Q: A tryptophan lies among the acidic and hydrophobic residues of this site on TusB, a sulfur transfer complex subunit.

The target sequence: MLYTFSQAVYDKNELNRYFQYMNEDDAVVLWQDGVLLAIKETDLLAESKAPIYVLDTDVQARGLVDLINDNWLISSDDLTELTNEVTPQFAL

The starting antibody Fv: VH: QVQLVQSGAEVKKPGSSVKVSCKVSGGFFRGLAYNWVRQAPGQGLEWMGRIRLSRGKINYAQKFQGRVTITADESTSTAYMELSSLRSEDTAVYYCARNYNQNALAIWGQGTMVTVSS VL: DIQMTQSPSSLSASVGDRVTITCQASQDINNDLNWYQHKPGKAPNLLISDTKRLQTGVPSRFSGSGSGTHFTFTISSLQPEDIATYYCQHSYSGGILTFGQGTKLEIK

In silico complex, binder last:
């Protein structure tokens, strides 16, 4: 399952529950305002069983390039491939 | 489920090169980092380098800089490691391994035995 | 470069014993330390990530602790199938990795 997070703020209990159910075959995308989670939820994301990806254009648009792990950054073309490879999508 | 399947065992002469393949099945090929790790007989694990296509990043261990070349082919979802100027001490099992967002190598290929003998 | 030093280099213990292996980093690495089990003829197996996070399917007799420069890996009750070489590992930012030299564990 592809979990896509588009918002800067989520309920902490719900967020913890989503990451608890994930496995290595799932993936996480942070995009739009969701890129702020990579700064606000560093401990949770570090513990994720699923790979974490952050859309580079949304990071750049918010001036966050120096604050986000470069290994997590993906391009728009990468995001398109990811959405084709990891299904179904769960938008949050 | 993501799986890493490596090419078969090879026997090489000193001074030659070897190219080991690591085919990825399942998952998102471009977004993961693919590491190469070897173990010579009686020795520990040695990291050789990694590649991540999504950001065009390749890193090599200093010990192997200049002898190792890591590449990938997106059309076949395959990562490659080539080691040149082989010596007998390069006799080892070579592993490909994938890391995700954390620095731990959770998924490993089955290993490729490379024997360098005169 | 950060050096990872494991102690002991080898260890013999009896079934049911508590086994402790240590890993020391040359610099503060916070909690960025992982533990692997490696058996001859098989691929390495990640047991513990981020100092203490047990991987799915890993028995609860395995545990990790520590922070900064000193880390400990423990098997609470040694089983025959735990014969292996154990490695600590740290990754730098940007994906450069370093393994400890390994600890060979044998059953008496």
């Amino acid at each position: 399952m592809l979990y896509t997070f588009s918002q800067a703020v989520y309920d902490k209990n719900e967020l913890n529950r989503y990451f608890q159910y994930m496995n290595e075959d799932d993936a996480v995308v942070l995009w739009q305002d969701g890129v702020l989670l990579a700064i606000k939820e560093t401990d949770l994301l570090a513990e994720s069983k699923a790979p974490i990806y952050v859309l580079d254009t949304d990071v750049q648009a918010r001036g966050l390039v120096d604050l986000i792990n470069d290994n997590w950054l993906i391009s728009s073309d990468d995001l398109t491939e990811l959405t084709n490879e990891v299904t179904p999508q769960f938008a949050l | 489920q993501v799986q890493l399947v490596q090419s078969g065992a090879e026997v090489k002469k000193p001074g030659s090169s070897v190219k080991v393949s690591c085919k990825v099945s399942g998952g998102f090929f471009r977004g993961l980092a693919y590491n190469w790790v070897r173990q010579a007989p009686g020795q520990g694990l040695e990291w050789m380098g990694r590649i991540r296509l999504s950001r065009g990043k390749i890193n090599y261990a200093q010990k192997f800089q200049g002898r190792v070349t890591i590449t990938a082919d997106e059309s076949t979802s395959t990562a490659y490691m080539e080691l040149s100027s082989l010596r007998s001490e390069d006799t080892a099992v070579y592993y490909c391994a994938r890391n995700y967002n954390q620095n731990a190598l959770a998924i490993w290929g089955q290993g490729t035995m490379v024997t360098v003998s005169s | 470069d950060i050096q990872m030093t494991q102690s002991p280099s080898s260890l013999s213990a009896s079934v049911g014993d508590r086994v402790t292996i240590t890993c020391q980093a040359s610099q503060d690495i916070n909690n960025d330390l992982n533990w692997y089990q490696h058996k001859p003829g098989k691929a390495p197996n990640l047991l513990i990530s981020d100092t203490k996070r047990l991987q799915t399917g890993v028995p609860s007799r395995f545990s990790g602790s520590g922070s900064g420069t000193h880390f400990t890996f423990t098997i609470s009750s040694l089983q025959p199938e735990d014969i292996a070489t154990y490695y600590c590992q740290h990754s730098y930012s940007g994906g450069i990795l370093t393994f400890g030299q390994g600890t060979k564990l044998e059953i008496k």

With each chain numbered sequentially, how do they meet?

A: Target Trp72 and Ile52 touch heavy-chain Asn101 in CDR-H3. Heavy-chain Phe28 rests against target Tyr53 and Leu82, while several antibody arginines pair with target carboxylates. All structures and changes in binding described here come from computation, with no measurement to confirm them.

Q: With the starting design as the reference, what does heavy-chain N101E plus light-chain T56A do?

A: It scores below the reference. Heavy-chain Asn101 has a backbone hydrogen bond to target Trp72, whereas light-chain Thr56 only grazes target Glu24. A carboxylate may suit this acidic target poorly, but the variant cannot be placed reliably.

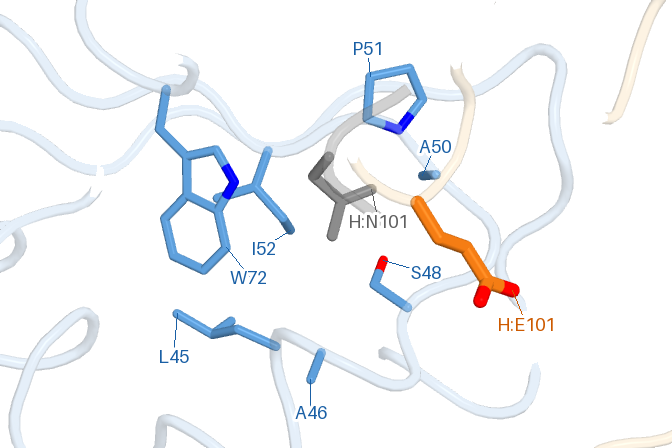
Heavy-chain N101E overlaid on the earlier pose near target Ile52 and Trp72, with the old side chain gray, the new one orange and target residues blue. Each close-up shows one of several predicted models, with close polar atoms joined by dashes; the text goes by what most predictions agree on, which may be fewer bonds.

Q: What about heavy-chain R55T/N101I?

A: The calculation disfavors it. The mutations remove the Asn101 amide and the charge that Arg55, in CDR-H2, pairs with target Asp56 and Asp70. Either loss could matter, and the new contacts are uncertain.

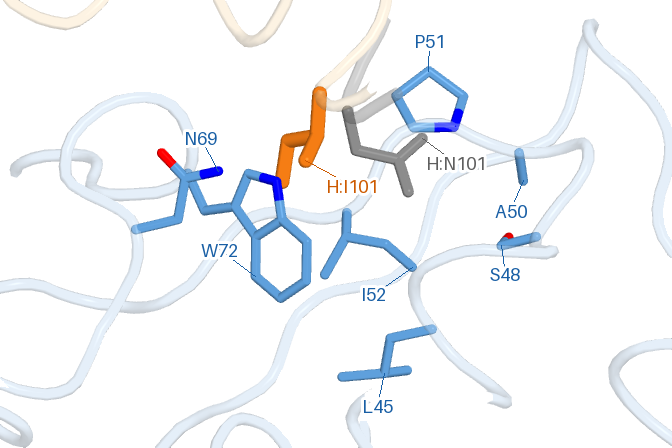
Heavy-chain N101I overlaid on the earlier pose near target Pro51, Ile52 and Trp72.

Q: And heavy-chain F28M/Y100L/Q102E with light-chain R53F?

A: This is computed to be unfavorable. It gives up heavy-chain rings lying against target Tyr53 and Pro51, along with the light-chain salt bridge to target Glu47. No dependable pose shows what replaces them.

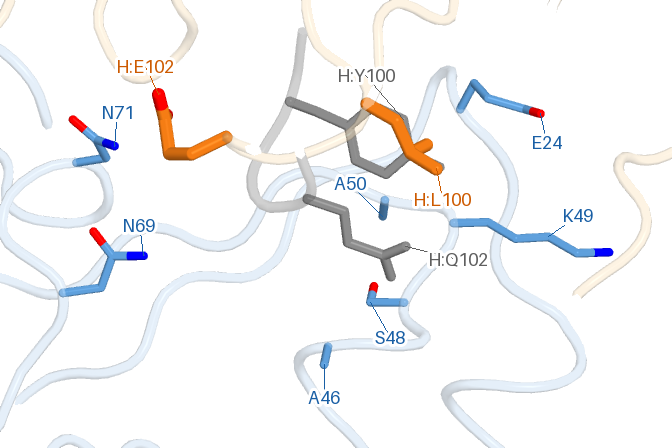
Heavy-chain Y100L/Q102E overlaid on the earlier pose near target Ala46 and Lys49.

Q: How does heavy-chain F28W/L32V, in CDR-H1, fare?

A: It scores far above the start and becomes the reference. Trp28 keeps the contacts with target Tyr53, Asp78 and Leu82 and also reaches target Ile74 and Glu85. Val32 only brushes target Pro51, where leucine packs, and the start of the heavy chain gains backbone hydrogen bonds to target Glu24 and Asp25. The larger ring plausibly covers this partly hydrophobic patch better, though neither mutation is seen alone.

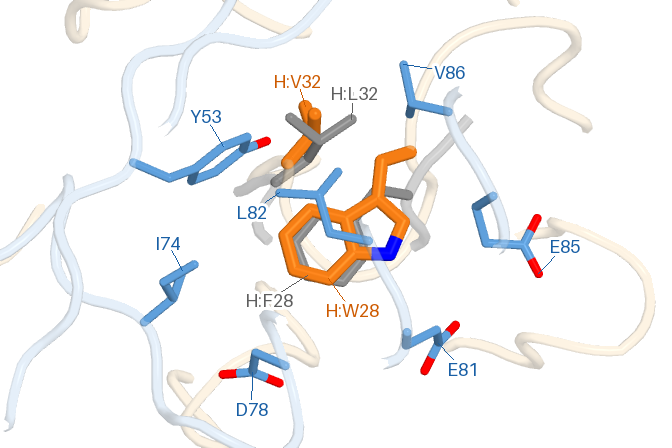
Heavy-chain F28W/L32V with target Tyr53, Ile74, Leu82 and Glu85.

Q: From there, what about heavy-chain G27N/R52Y?

A: It is predicted to destabilize the complex greatly. Arg52 hydrogen-bonds to the target backbone at Asn71 and Leu73, while tyrosine keeps only the Asn71 bond. Position 27 trades target Asp25 for the Glu24 backbone. Links from heavy-chain Ser54 and Arg55 to target Asp78 and Asp56 also disappear, suggesting wider disturbance of CDR-H2.

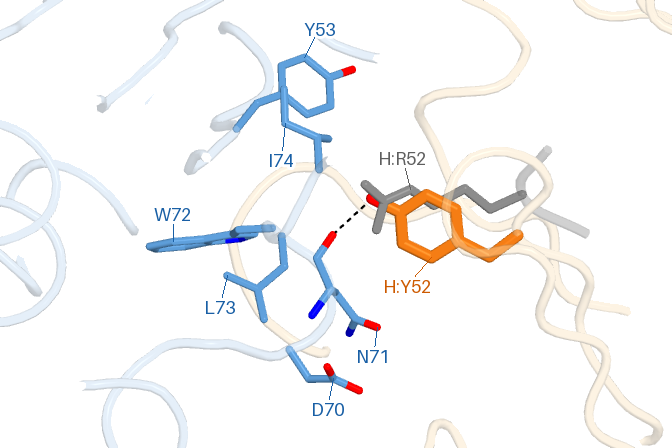
Heavy-chain R52Y beside target Asn71 and Leu73.

Q: And heavy-chain R55Y with light-chain S91Y?

A: The calculation favors this pair, so both carry forward. Heavy-chain Tyr55 gives up arginine's salt bridges but hydrogen-bonds to target Asp56 and lies against target Leu73. In CDR-L3, light-chain Tyr91 hydrogen-bonds to target Asp70, where serine has no lasting contact. The tyrosines seem to divide the arginine's acidic partners between them.

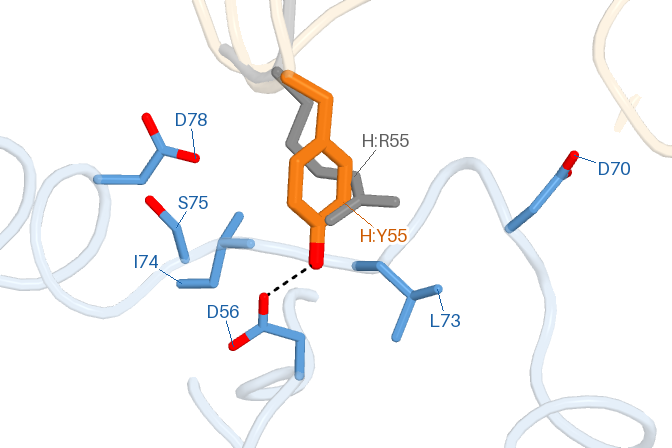
Heavy-chain R55Y with target Asp56, Asp70 and Leu73.

Q: What happens with heavy-chain A33I/R52K?

A: It scores far below the reference. Lysine keeps arginine's bonds to the target backbone, and Ile33 presses more closely than alanine on target Asn71. However, heavy-chain Ser54 loses target Asp78 and CDR-H3 loses some packing, perhaps because the loops shift.

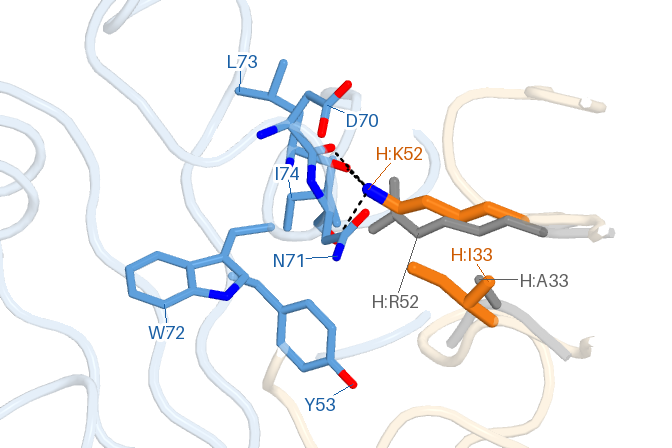
Heavy-chain A33I/R52K near target Asn71 and Leu73.

Q: What about heavy-chain Y55F/N101R?

A: That is computed to be strongly unfavorable. Phe55 still packs but lacks the hydroxyl that bonds to target Asp56. Asn101 bonds to the target backbone at Ser48, Ala50 and Ile52, whereas arginine lies along target Ala46 to Ser48 and lets go of Ile52 and Trp72. It may be too long for asparagine's niche.

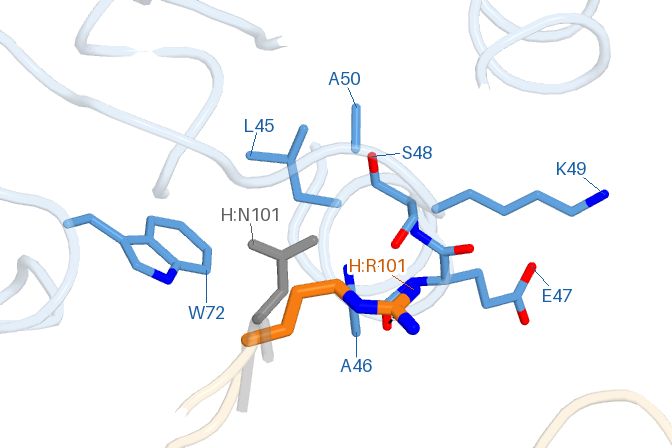
Heavy-chain N101R with target Ala46, Glu47, Ser48 and Trp72.

Q: And heavy-chain N101H with light-chain S93V?

A: The variant is disfavored by the calculation. Histidine stays against target Ile52 and Trp72 and bonds to the Leu45 backbone, but loses asparagine's bonds at target Ser48 and Ala50. Light-chain position 93 skims target Asp70 either way, making histidine the likelier cause.

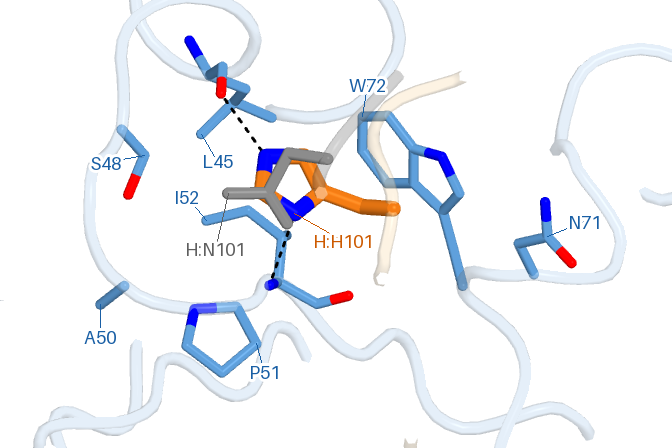
Heavy-chain N101H among target Leu45, Pro51, Ile52 and Trp72.

Q: How does heavy-chain R30H with light-chain G94H compare?

A: It scores below the reference. Heavy-chain Arg30 forms salt bridges with target Asp78 and Glu81, while histidine, usually neutral, holds only Glu81. The backbone hydrogen bond from light-chain Gly94 to target Asp70 also goes. Lost charge pairing is a plausible cost.

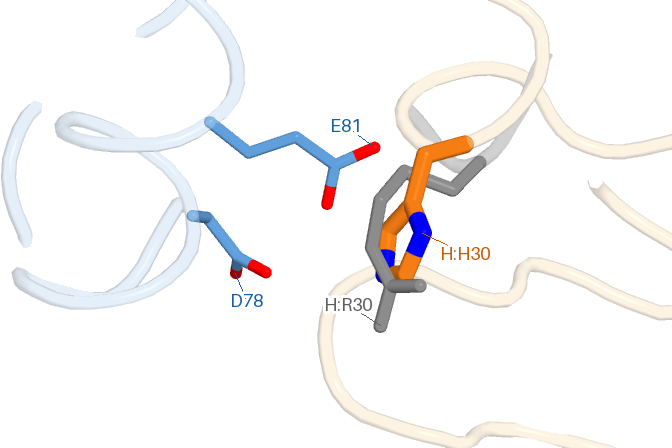
Heavy-chain R30H beside target Asp78 and Glu81.

Q: What about heavy-chain A33I/Y55L?

A: It is predicted to destabilize the complex. Ile33 again leans on target Asn71, and Leu55 lies along target Leu73 to Ser75, with a backbone bond to target Asp78. Like phenylalanine, leucine cannot hydrogen-bond to target Asp56, which suggests that packing does not replace the hydroxyl.

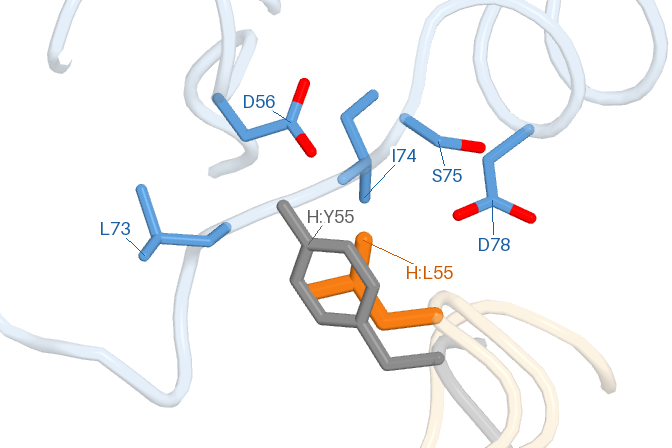
Heavy-chain Y55L with target Asp56, Leu73, Ile74 and Ser75.

Q: And heavy-chain N99Q/Y100G/A106D with light-chain K52S?

A: This set is predicted to stabilize the complex and becomes the reference. The longer heavy-chain Gln99 settles against target Asn71, which asparagine hardly reaches. Gly100 gives up tyrosine's hold on target Lys49, and neighboring Asn101 trades contacts at target Ala46 and Ser48 for new ones at Asn69 and Trp72. The other mutated positions have no steady target contact, before or after. Glycine may let CDR-H3 reseat, but the credit belongs to the whole set.

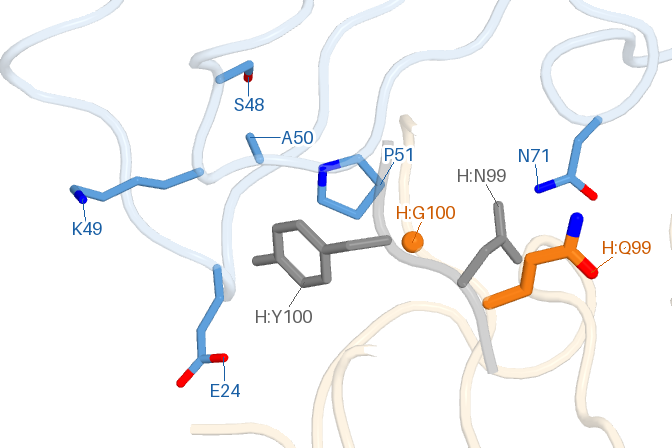
Heavy-chain N99Q/Y100G near target Lys49 and Asn71.

Q: What does heavy-chain S54N with light-chain N31T do?

A: It is computed to be unfavorable. Heavy-chain Asn54 keeps serine's hydrogen bond to target Asp78 and adds contact with target Ile74, while light-chain position 31 stays off the interface. Heavy-chain Gln99 slips from target Asn71, but other contacts form, leaving no clear explanation.

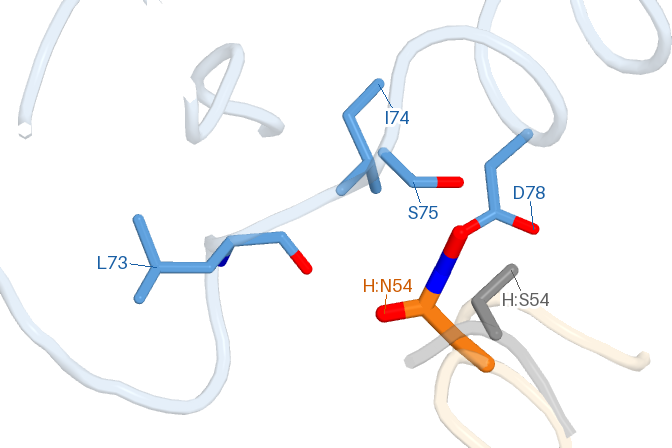
Heavy-chain S54N beside target Ile74 and Asp78.

Q: And heavy-chain Q102N with light-chain I96L?

A: It scores about level with the reference, which stays. The shorter heavy-chain Asn102 draws back from target Ala46, and light-chain position 96 makes no lasting contact in either form. Close packing on target Ala46 appears to matter little.

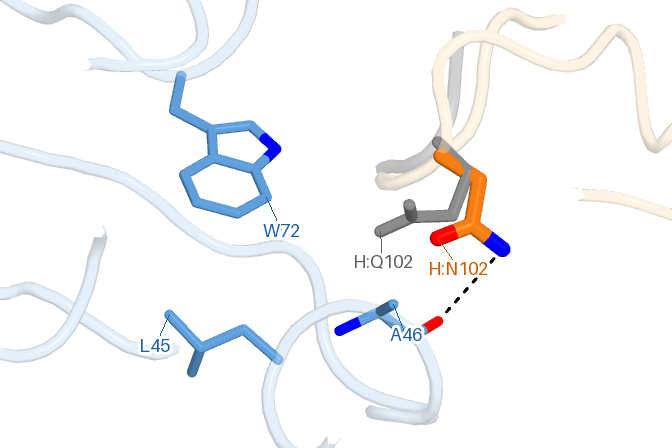
Heavy-chain Q102N near target Leu45, Ala46 and Trp72.

Q: What about heavy-chain W28I/R30L/Q102F/N103L?

A: The calculation strongly disfavors it. These mutations remove the broad Trp28 ring, the Arg30 salt bridges and the amide of Asn103, which hydrogen-bonds to target Asn69. The resulting pose is unreliable, but hydrophobicity alone seems a poor substitute for matching shape and charge.

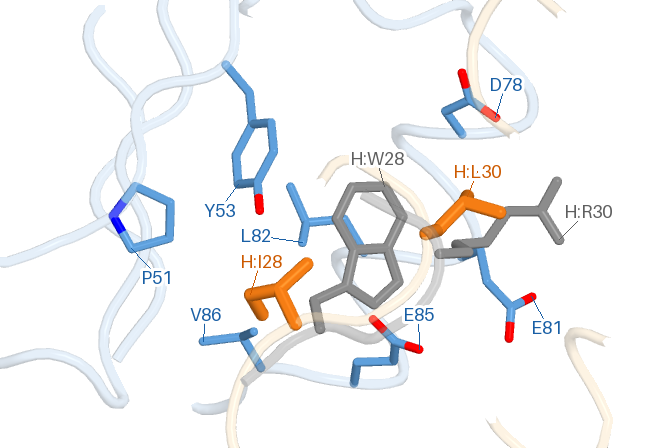
Heavy-chain W28I/R30L overlaid on the earlier pose near target Tyr53, Asp78, Glu81 and Leu82.

Q: How does heavy-chain R30K/R52Y/S54P with light-chain Y91R fare?

A: It scores far below the reference. Heavy-chain Lys30 retains the salt bridges, and here Tyr52 retains the bonds to the target backbone. Pro54, however, touches target Ile74 and loses serine's bond to target Asp78, while light-chain Arg91 and Gly94 lose their hold on target Asp70. Those losses may explain the drop.

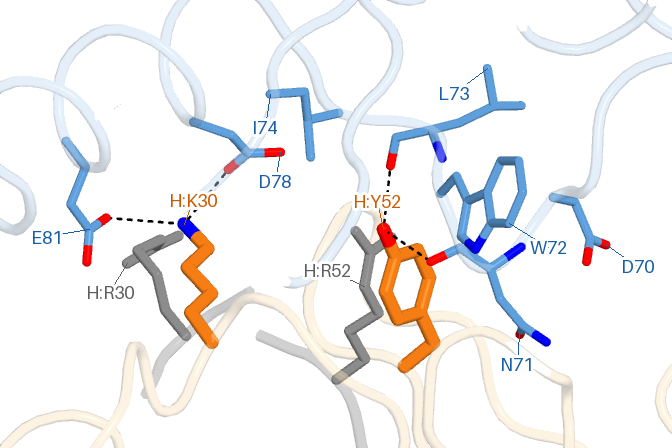
Heavy-chain R30K/R52Y with target Asn71, Leu73, Asp78 and Glu81.

Q: And heavy-chain G100A/Q102N with light-chain S93D/G94S?

A: The change is computed to be roughly neutral, so the reference stands. Heavy-chain Ala100 loses glycine's faint touch on target Asn71, and Asn102 still meets target Ala46. Light-chain positions 93 and 94 lose their hydrogen bonds to target Asp70, which suggests these are dispensable while light-chain Tyr91 remains.

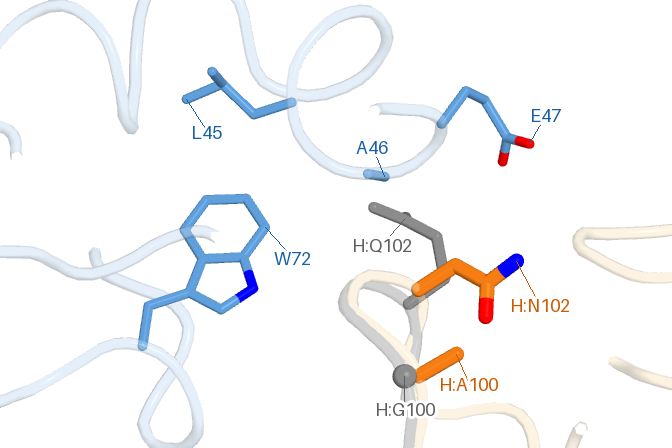
Heavy-chain G100A/Q102N near target Ala46 and Trp72.

Q: What about heavy-chain R52K with light-chain G95H?

A: It is disfavored by the calculation. Lysine again keeps the bonds to the target backbone at Asn71 and Leu73, and histidine makes closer contact with target Asp70 than glycine does. The contacts do not account for this result.

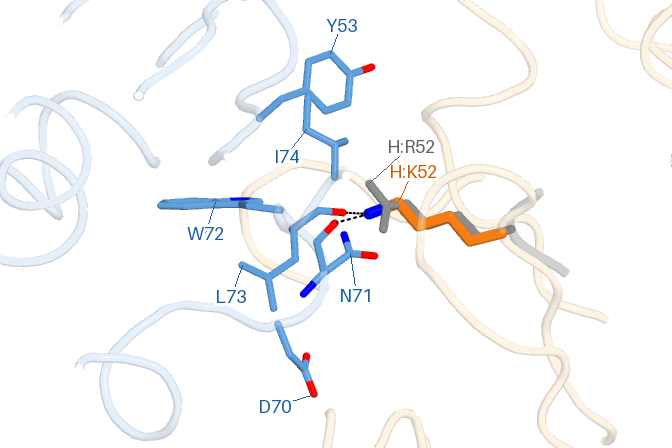
Heavy-chain R52K beside target Asn71, Trp72 and Leu73.

Q: Which design comes out best overall?

A: The one carrying heavy-chain F28W/L32V/R55Y/N99Q/Y100G/A106D and light-chain K52S/S91Y. It scores far above the start, and its interface is predicted with confidence.

Its sequence: VH: QVQLVQSGAEVKKPGSSVKVSCKVSGGWFRGVAYNWVRQAPGQGLEWMGRIRLSYGKINYAQKFQGRVTITADESTSTAYMELSSLRSEDTAVYYCARQGNQNALDIWGQGTMVTVSS VL: DIQMTQSPSSLSASVGDRVTITCQASQDINNDLNWYQHKPGKAPNLLISDTSRLQTGVPSRFSGSGSGTHFTFTISSLQPEDIATYYCQHYYSGGILTFGQGTKLEIK

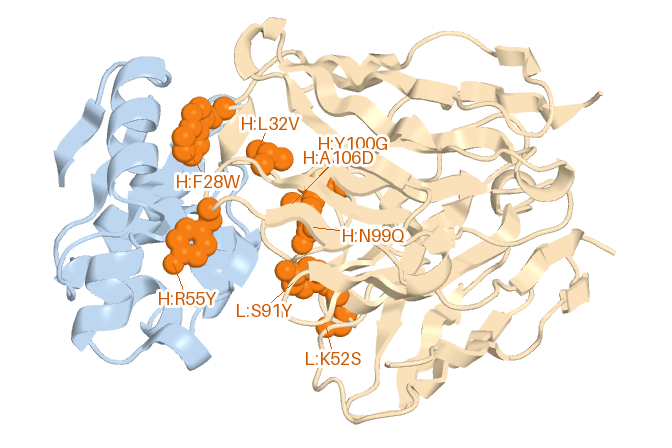
The whole final complex, with the target pale blue, the antibody pale orange and side chains that differ from the start as orange spheres.

Q: So what does this target want from a binder?

A: On the heavy chain, the predictions favor a broad aromatic at position 28 against target Tyr53, Ile74 and Leu82, and a positive charge at 30 facing target Asp78 and Glu81. In CDR-H2 they favor Arg52 along the target backbone, a small hydrogen-bonding Ser54 at target Asp78, and Tyr55 with its hydroxyl on target Asp56. In CDR-H3 they favor the compact Asn101 beside target Ile52 and Trp72, together with Gln99 and a small residue at 100. On the light chain, they favor Tyr91 at target Asp70.

Heavy-chain position 102 and light-chain positions 93 and 94 appear to tolerate some change. The predictions argue against replacing heavy-chain Arg52, Ser54 or Asn101, even conservatively, and against trading polar contacts for plain hydrophobic bulk. Because every variant combines mutations, each preference at a single position remains an inference.